Q: The target is an anti-sigma regulatory factor (Ser/Thr protein kinase) from Nonomuraea, and the binder is a nanobody.

Target: MKTLRFRLPDLPQVRQFVEEGARGAGMPEEAIADFVIAVNEVATNAVTHGTTDGQVRLWPDGDEIVVEVHDNGIWKPGPMPGSVGGMGLWVARMLALDLSLRVGDHGSTVVMRFQGKG

Starting design: QVQLVETGGGLVQPGGSLRLSCTASGFNSSIHLLTWYRQAPGKQRELVAVISTNGKKSNYTDSVRGRFTISRDNTKNMVYLQMNSLKPEDTAVYYCNVYNSDSWGQGTQVTVSS

Structure prediction before any mutation:
């Protein structure tokens, strides 16, 4: 399991962190682009809409890669498709095998699953 | 630098079909999500469809789901929109783009009129 804490200026480092994690897990290069895009949308949401602090965790689970993005604030899903600038979660949901939200007393977590080896 | 050229628009009766094409140049589109948007007179530009980098996943706004199909050819840096069962409310200028790009082509007019 790999973990990175981040704030808005650290999004380039988040992208690099998850790209390296996906490559290390054997994800094909073409799939890595979609994966990084999906994680970037969710990570951006975590640090722009409820709190300034986020945490991303990444680990393999069999042939899949699991990514958790946690924030300490109120979860704010992106607007519905067709809204200017509001496509982020909608795009992530299209790209991931699964996307779920968990809301707790100490913030919220988006959990995504992607095909690792393929 | 980035250039987007949309073609294939025209005048068609309700229930008809059109196929839009878009050529992207000035960059390698194969590592980007590709999109179609449309803008009707007096309205904001709205998303129509998105296709993943390898072309295997796509999504659509609800108003076109089941009628429109997005596809891409990465060897030619092209994206397409097959539009079937066209309705008057589909009348708009259609634009292709790279996801999160603010560079726009001139678009192609689609008019659905009885």
């Amino acid at each position: 399991m790999k973990t990175l804490r981040f704030r808005l200026p650290d999004l380039p480092q988040v992208r690099q962190f998850v790209e390296e994690g996906a490559r290390g897990a054997g994800m094909p290069e073409e799939a890595i682009a979609d994966f990084v895009i999906a994680v970037n949308e969710v990570a951006t949401n975590a640090v722009t809409h409820g709190t300034t602090d986020g945490q991303v965790r990444l680990w393999p689970d069999g042939d899949e890669i699991v990514v958790e993005v946690h924030d300490n604030g109120i979860w704010k899903p992106g607007p519905m498709p067709g809204s200017v600038g509001g496509m982020g979660l909608w795009v992530a949901r299209m790209l991931a095998l699964d996307l779920s939200l968990r809301v707790g007393d100490h913030g919220s977590t988006v959990v995504m699953r992607f095909q690792g080896k393929g | 630098q980035v250039q987007l050229v949309e073609t294939g628009g025209g005048l068609v009766q309700p229930g008809g079909s059109l196929r839009l094409s878009c050529t992207a140049s000035g960059f390698n589109s194969s590592i980007h999500l590709l999109t179609w948007y449309r803008q009707a007179p007096g309205k904001q530009r709205e998303l129509v469809a998105v296709i993943s980098t390898n072309g295997k996943k796509s999504n659509y706004t609800d108003s076109v789901r089941g009628r429109f199909t997005i596809s891409r050819d990465n060897t030619k840096n092209m994206v397409y929109l097959q539009m079937n069962s066209l309705k008057p409310e589909d009348t708009a200028v259609y634009y292709c783009n790279v996801y999160n790009s603010d560079s726009w082509g001139q678009g192609t007019q689609v008019t659905v009129s009885s």

How does the nanobody sit?

A: Its Leu33 in CDR1 rests against target Ile37 and Leu95. Framework Tyr37 and Leu47, with Val50 and Asn59 in CDR2, cover target Met87, Trp90 and Met94. Binder Thr53, Lys57, Tyr99 and Asn100 supply hydrogen bonds. Numbering is sequential along each chain, not an antibody scheme. All structures and outcomes here are computed rather than measured. Each variant is compared with the template, the best design so far.

Q: Binder Lys57 lies against target Leu95 and hydrogen-bonds to its backbone. Is the variant with asparagine in place of Lys57 a stronger binder?

A: No, it's predicted to be weaker. Asparagine only grazes target Met94, and binder Asn100 loses its bond to target Glu41. Lysine's reach probably matters.

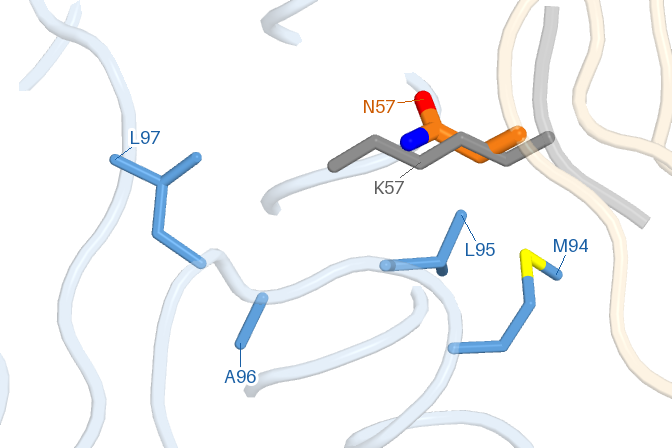
Asparagine (orange) in place of Lys57 (gray), with target Met94 and Leu95 (blue). These views use one predicted model apiece and draw its polar contacts as dashes; the description keeps to bonds found in a majority of the models.

Q: In CDR2, Thr53 sits against target Asp34, hydrogen-bonding through backbone and side chain. Does lysine in place of Thr53 leave binding intact?

A: No, it severely impairs predicted binding, and no reliable pose emerges. A positive charge apparently cannot replace threonine's short, hydroxyl-bearing side chain.

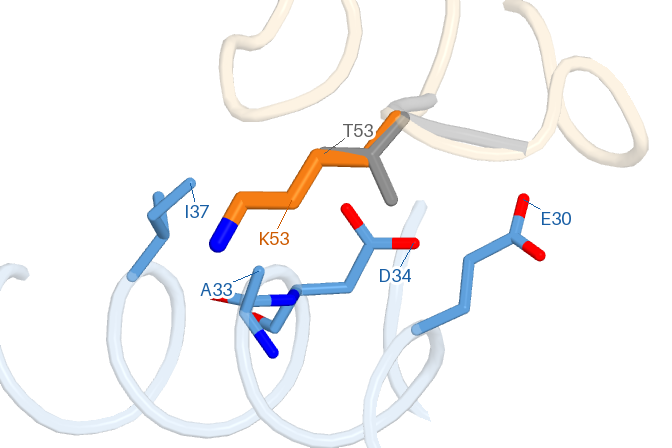
Lysine in place of Thr53, overlaid on the template's pose near target Asp34.

Q: Asn28 in CDR1 makes no lasting target contact. With threonine in place of Asn28, how would the binder fare?

A: Likely worse than the template. Threonine makes none either, and binder Thr53 loses its packing against target Asp34. No direct contact explains this.

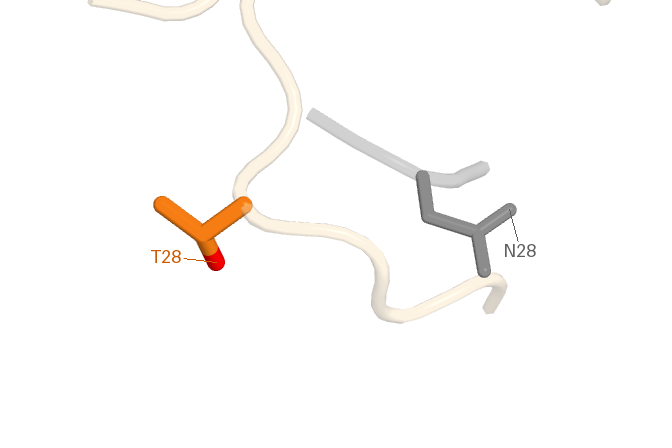
Threonine in place of Asn28, with the template overlaid on the variant's pose.

Q: Binder Leu33 touches target Ile37 and Leu95. Does the variant with valine in place of Leu33 lose affinity?

A: Yes, predicted affinity falls sharply. Valine keeps both partners but, being shorter, presumably fills the space less well.

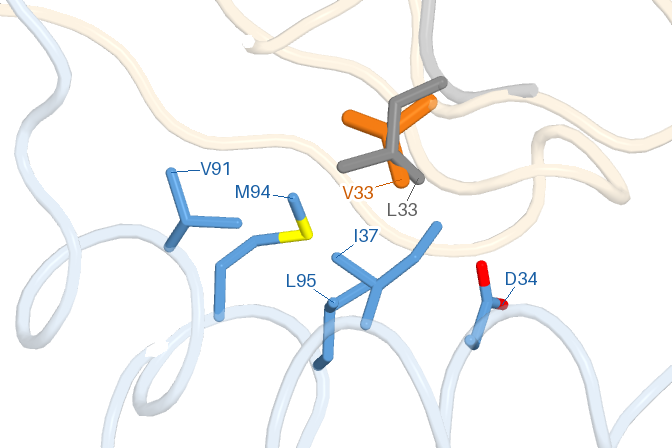
Valine in place of Leu33, with target Ile37 and Leu95.

Q: Ser52 in CDR2 brushes target Asp34, Met94 and Leu95. Say whether threonine in place of Ser52 raises binding.

A: It doesn't; modelled binding drops steeply. Those light contacts persist, but binder Thr53 loses its packing against target Asp34, and binder Lys57 lets go of target Leu95. The added methyl may crowd the loop.

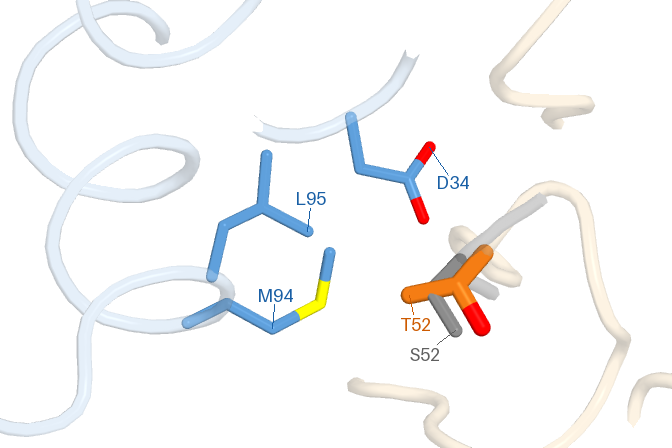
Threonine in place of Ser52, with target Asp34, Met94 and Leu95.

Q: Is the variant with phenylalanine in place of Lys57, the partner of target Leu95, a stronger binder?

A: No, it's expected to be weaker. The ring only skims target Asp34, Met94 and Leu95. As with asparagine, the missing backbone bond is a likely cause.

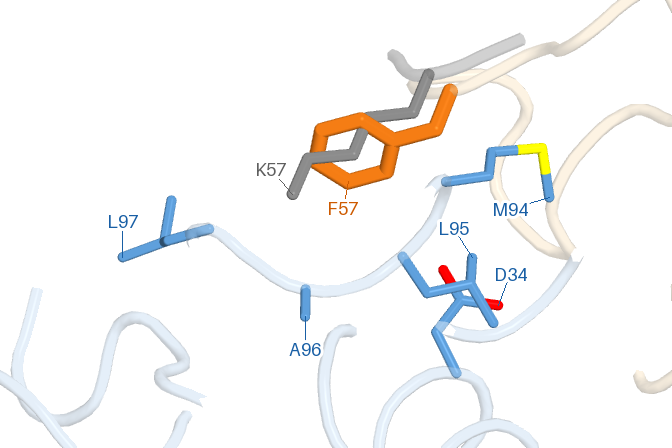
Phenylalanine in place of Lys57, with target Asp34, Met94 and Leu95.

Q: Binder Val50 nestles against target Trp90 and Met94. Does tyrosine in place of Val50 leave binding intact?

A: Yes, predicted binding is essentially untouched, and the template keeps valine. Tyrosine meets target Met80, Met87, Val91 and Met94. Other binder residues gain contact with target Val84 and Val91, while binder Leu47 and Asn59 lose target Trp90. The gains and losses may cancel.

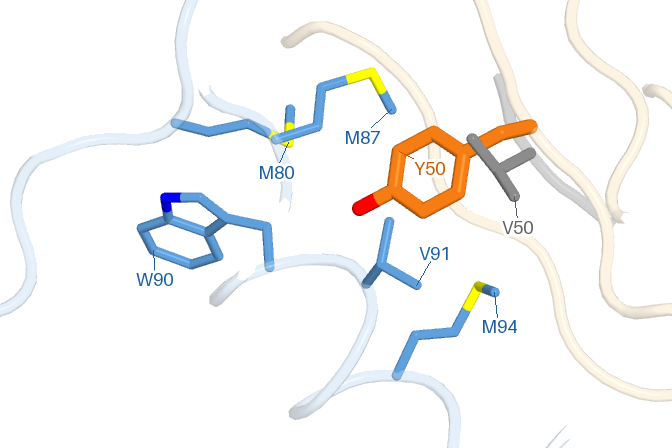
Tyrosine in place of Val50, with target Met87, Trp90 and Met94.

Q: With isoleucine in place of Thr53, which hydrogen-bonds to target Asp34, how would the binder fare?

A: Likely far worse than the template. Isoleucine scarcely reaches target Ala33 and Asp34. Binder Tyr37 picks up target Val84, but binder Asn100 loses its bond to target Glu41. Isoleucine branches like threonine, which points to the missing hydroxyl.

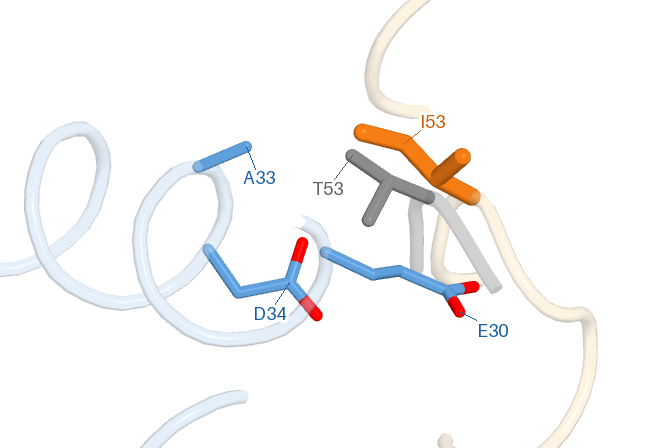
Isoleucine in place of Thr53, with target Ala33 and Asp34.

Q: Binder Asn59 leans on target Trp90 and Met94. Does the variant with glycine in place of Asn59 lose affinity?

A: No, it gains predicted affinity and becomes the template. Glycine hardly touches either residue. Removing a polar group from this hydrophobic patch may help, as may a freer backbone.

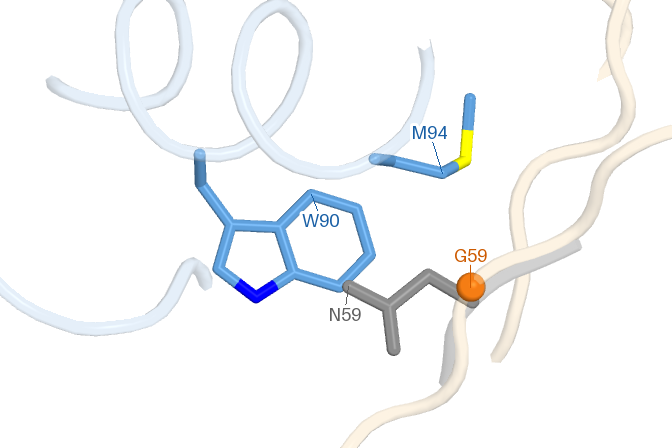
Glycine in place of Asn59, with target Trp90 and Met94.

Q: Say whether glutamine in place of Leu33, which contacts target Ile37 and Leu95, raises binding.

A: It doesn't; predicted binding is much lower, with no dependable pose. A polar amide probably suits those hydrophobic partners poorly.

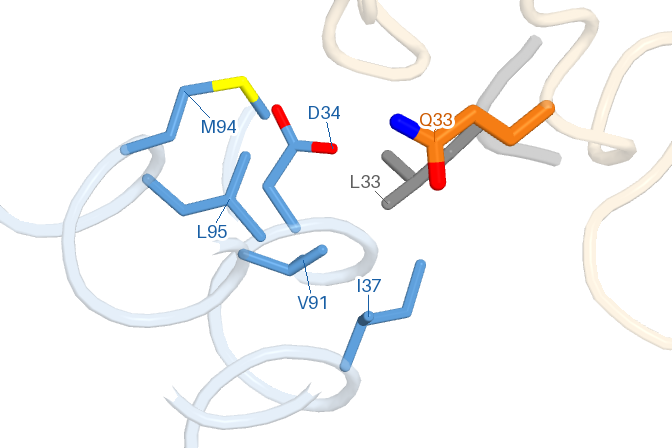
Glutamine in place of Leu33, overlaid on the template's pose near target Ile37 and Leu95.

Q: Binder Gly59 just grazes target Trp90 and Met94. Is the variant with aspartate in place of Gly59 a stronger binder?

A: No, it's modelled as weaker, although aspartate presses against both and hydrogen-bonds to the tryptophan. Partly burying a charge may cost more than that bond repays.

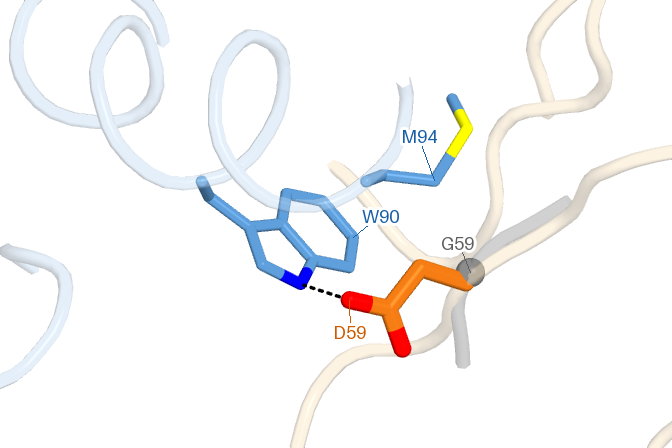
Aspartate in place of Gly59, with target Trp90 and Met94.

Q: In this template, Asn100 in CDR3 only brushes target Glu41. Does arginine in place of Asn100 leave binding intact?

A: Yes, and it improves predicted binding, so the edit joins the template. Arginine forms a salt bridge with that glutamate, probably helped by its length as well as its charge.

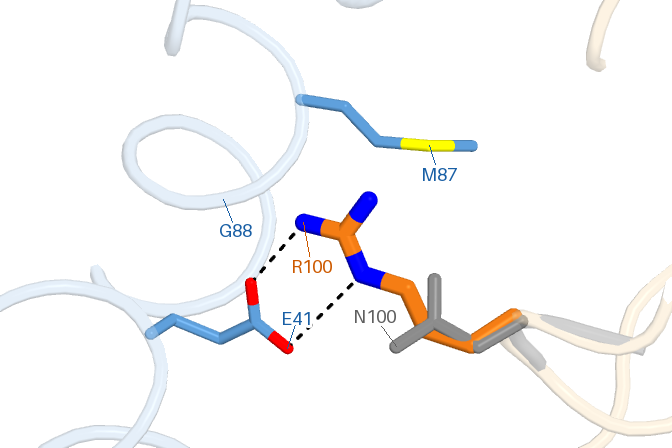
Arginine in place of Asn100, with target Glu41 and Met87.

Q: Binder Thr53 still hydrogen-bonds to target Asp34. With arginine in place of Thr53, how would the binder fare?

A: Likely far worse than the template. Arginine rests on target Ala33 and loses the aspartate bonds. As with lysine and isoleucine, threonine's close fit seems to be what is missing.

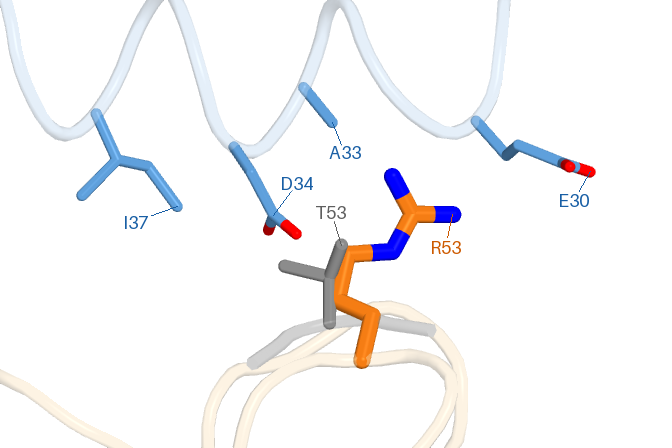
Arginine in place of Thr53, with target Ala33 and Asp34.

Q: Tyr99 in CDR3 hydrogen-bonds to target Glu41 and lies against it, Met87 and Val91. Does the variant with threonine in place of Tyr99 lose affinity?

A: Yes, a great deal of predicted affinity is lost. Threonine holds no stable contact, presumably being too short to span the gap.

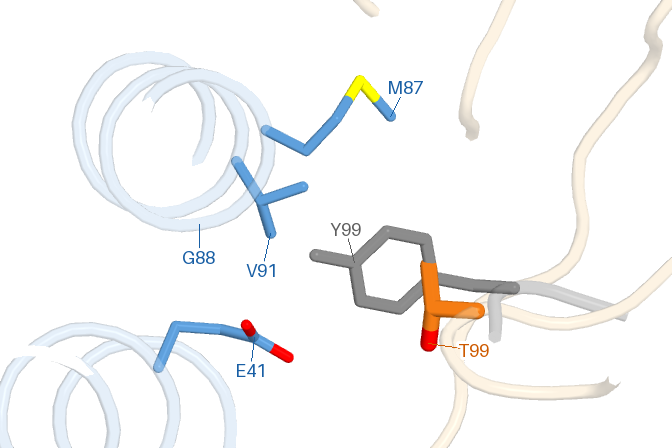
Threonine in place of Tyr99, with target Glu41, Met87 and Val91.

Q: Say whether serine in place of Leu33, still against target Ile37 and Leu95, raises binding.

A: It doesn't; computed binding falls heavily. Serine touches target Ile37 and hydrogen-bonds to Asp34, but the pose shifts. Despite new packing elsewhere, binder Tyr99 loses target Glu41, and binder Lys57 no longer lies against target Leu95. Together with valine and glutamine, this suggests a need for both bulk and hydrophobicity.

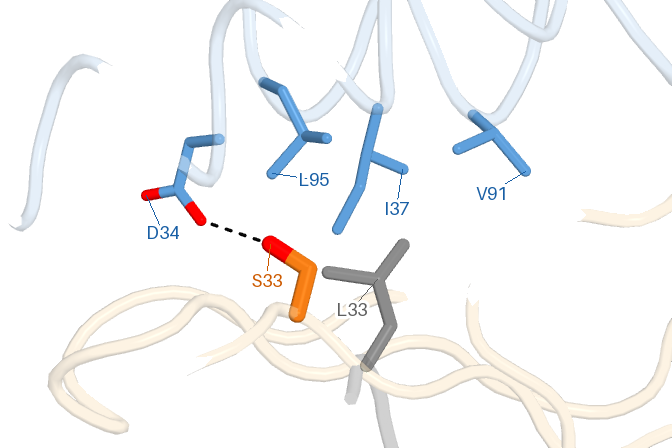
Serine in place of Leu33, with target Asp34, Ile37 and Leu95.

Q: Ile31 in CDR1 lightly touches target Ile37. Is the variant with lysine in place of Ile31 a stronger binder?

A: Yes, it's predicted to be stronger and becomes the template. Lysine makes the same faint contact, so contacts don't explain the gain. Longer-range attraction to the target's acidic residues is one possibility.

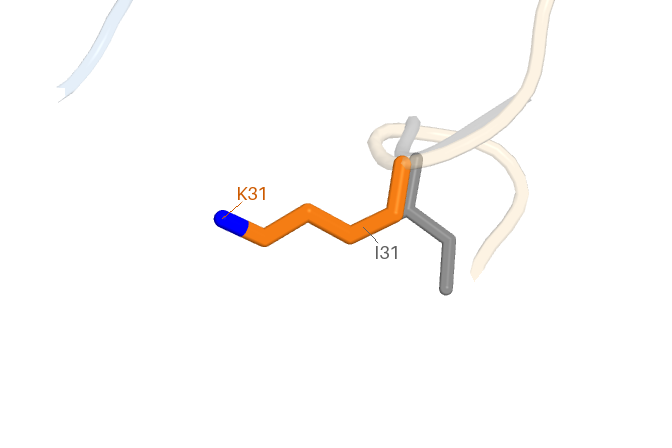
Lysine in place of Ile31 on the binder.

Q: Ser58 in CDR2 skims target Met94. Does valine in place of Ser58 leave binding intact?

A: Yes, predicted binding is essentially unchanged, and serine stays. Valine touches the methionine just as lightly, suggesting a peripheral position.

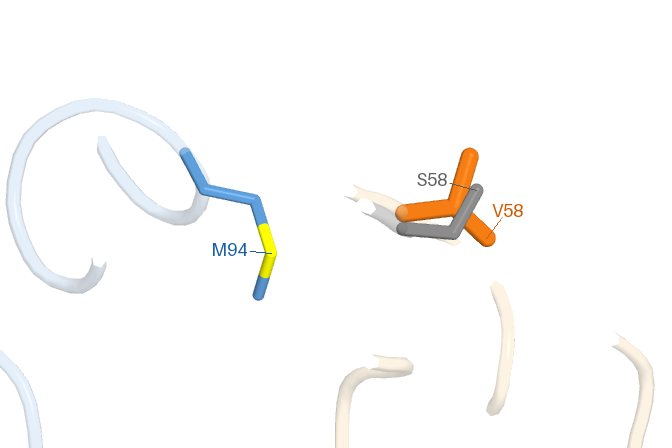
Valine in place of Ser58, with target Met94.

Q: Which design comes out best overall?

A: The one with lysine in place of Ile31, glycine in place of Asn59 and arginine in place of Asn100. It is predicted to bind far better than the start, with a confidently modelled interface in which binder Asn54 also hydrogen-bonds to the backbone of target Glu30.

Final design: QVQLVETGGGLVQPGGSLRLSCTASGFNSSKHLLTWYRQAPGKQRELVAVISTNGKKSGYTDSVRGRFTISRDNTKNMVYLQMNSLKPEDTAVYYCNVYRSDSWGQGTQVTVSS

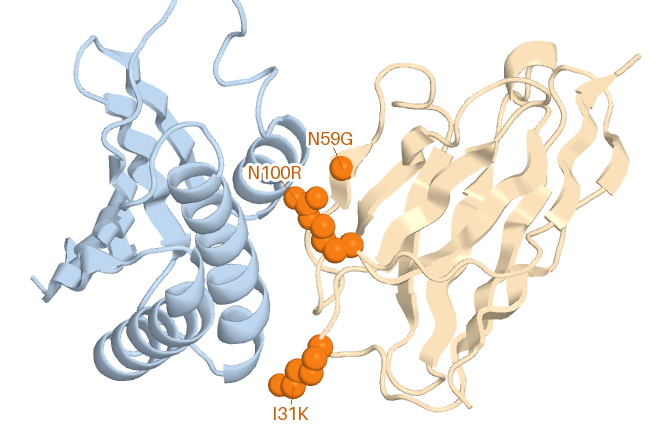
The final complex, with the target pale blue, the binder pale orange and the edited side chains as orange spheres.

Q: What does this target want from a binder?

A: The predictions favor hydrophobic packing against its helices, with well-placed polar partners for its acidic residues. Binder Leu33 supplies nonpolar bulk against target Ile37 and Leu95, while binder Leu47 and Val50 cover the patch around target Trp90. Binder Thr53 offers a compact hydroxyl to target Asp34, and binder Lys57 reaches the backbone of target Leu95. Target Glu41 is served by the binder's aromatic Tyr99 and positively charged Arg100.

On the binder, the predictions also favor glycine at 59 and, for less clear reasons, lysine at 31. They disfavor smaller or polar residues at 33, larger ones at 52 or 53, asparagine or phenylalanine at 57, aspartate at 59, and threonine at 28 or 99. A new hydrogen bond alone does not ensure a predicted gain.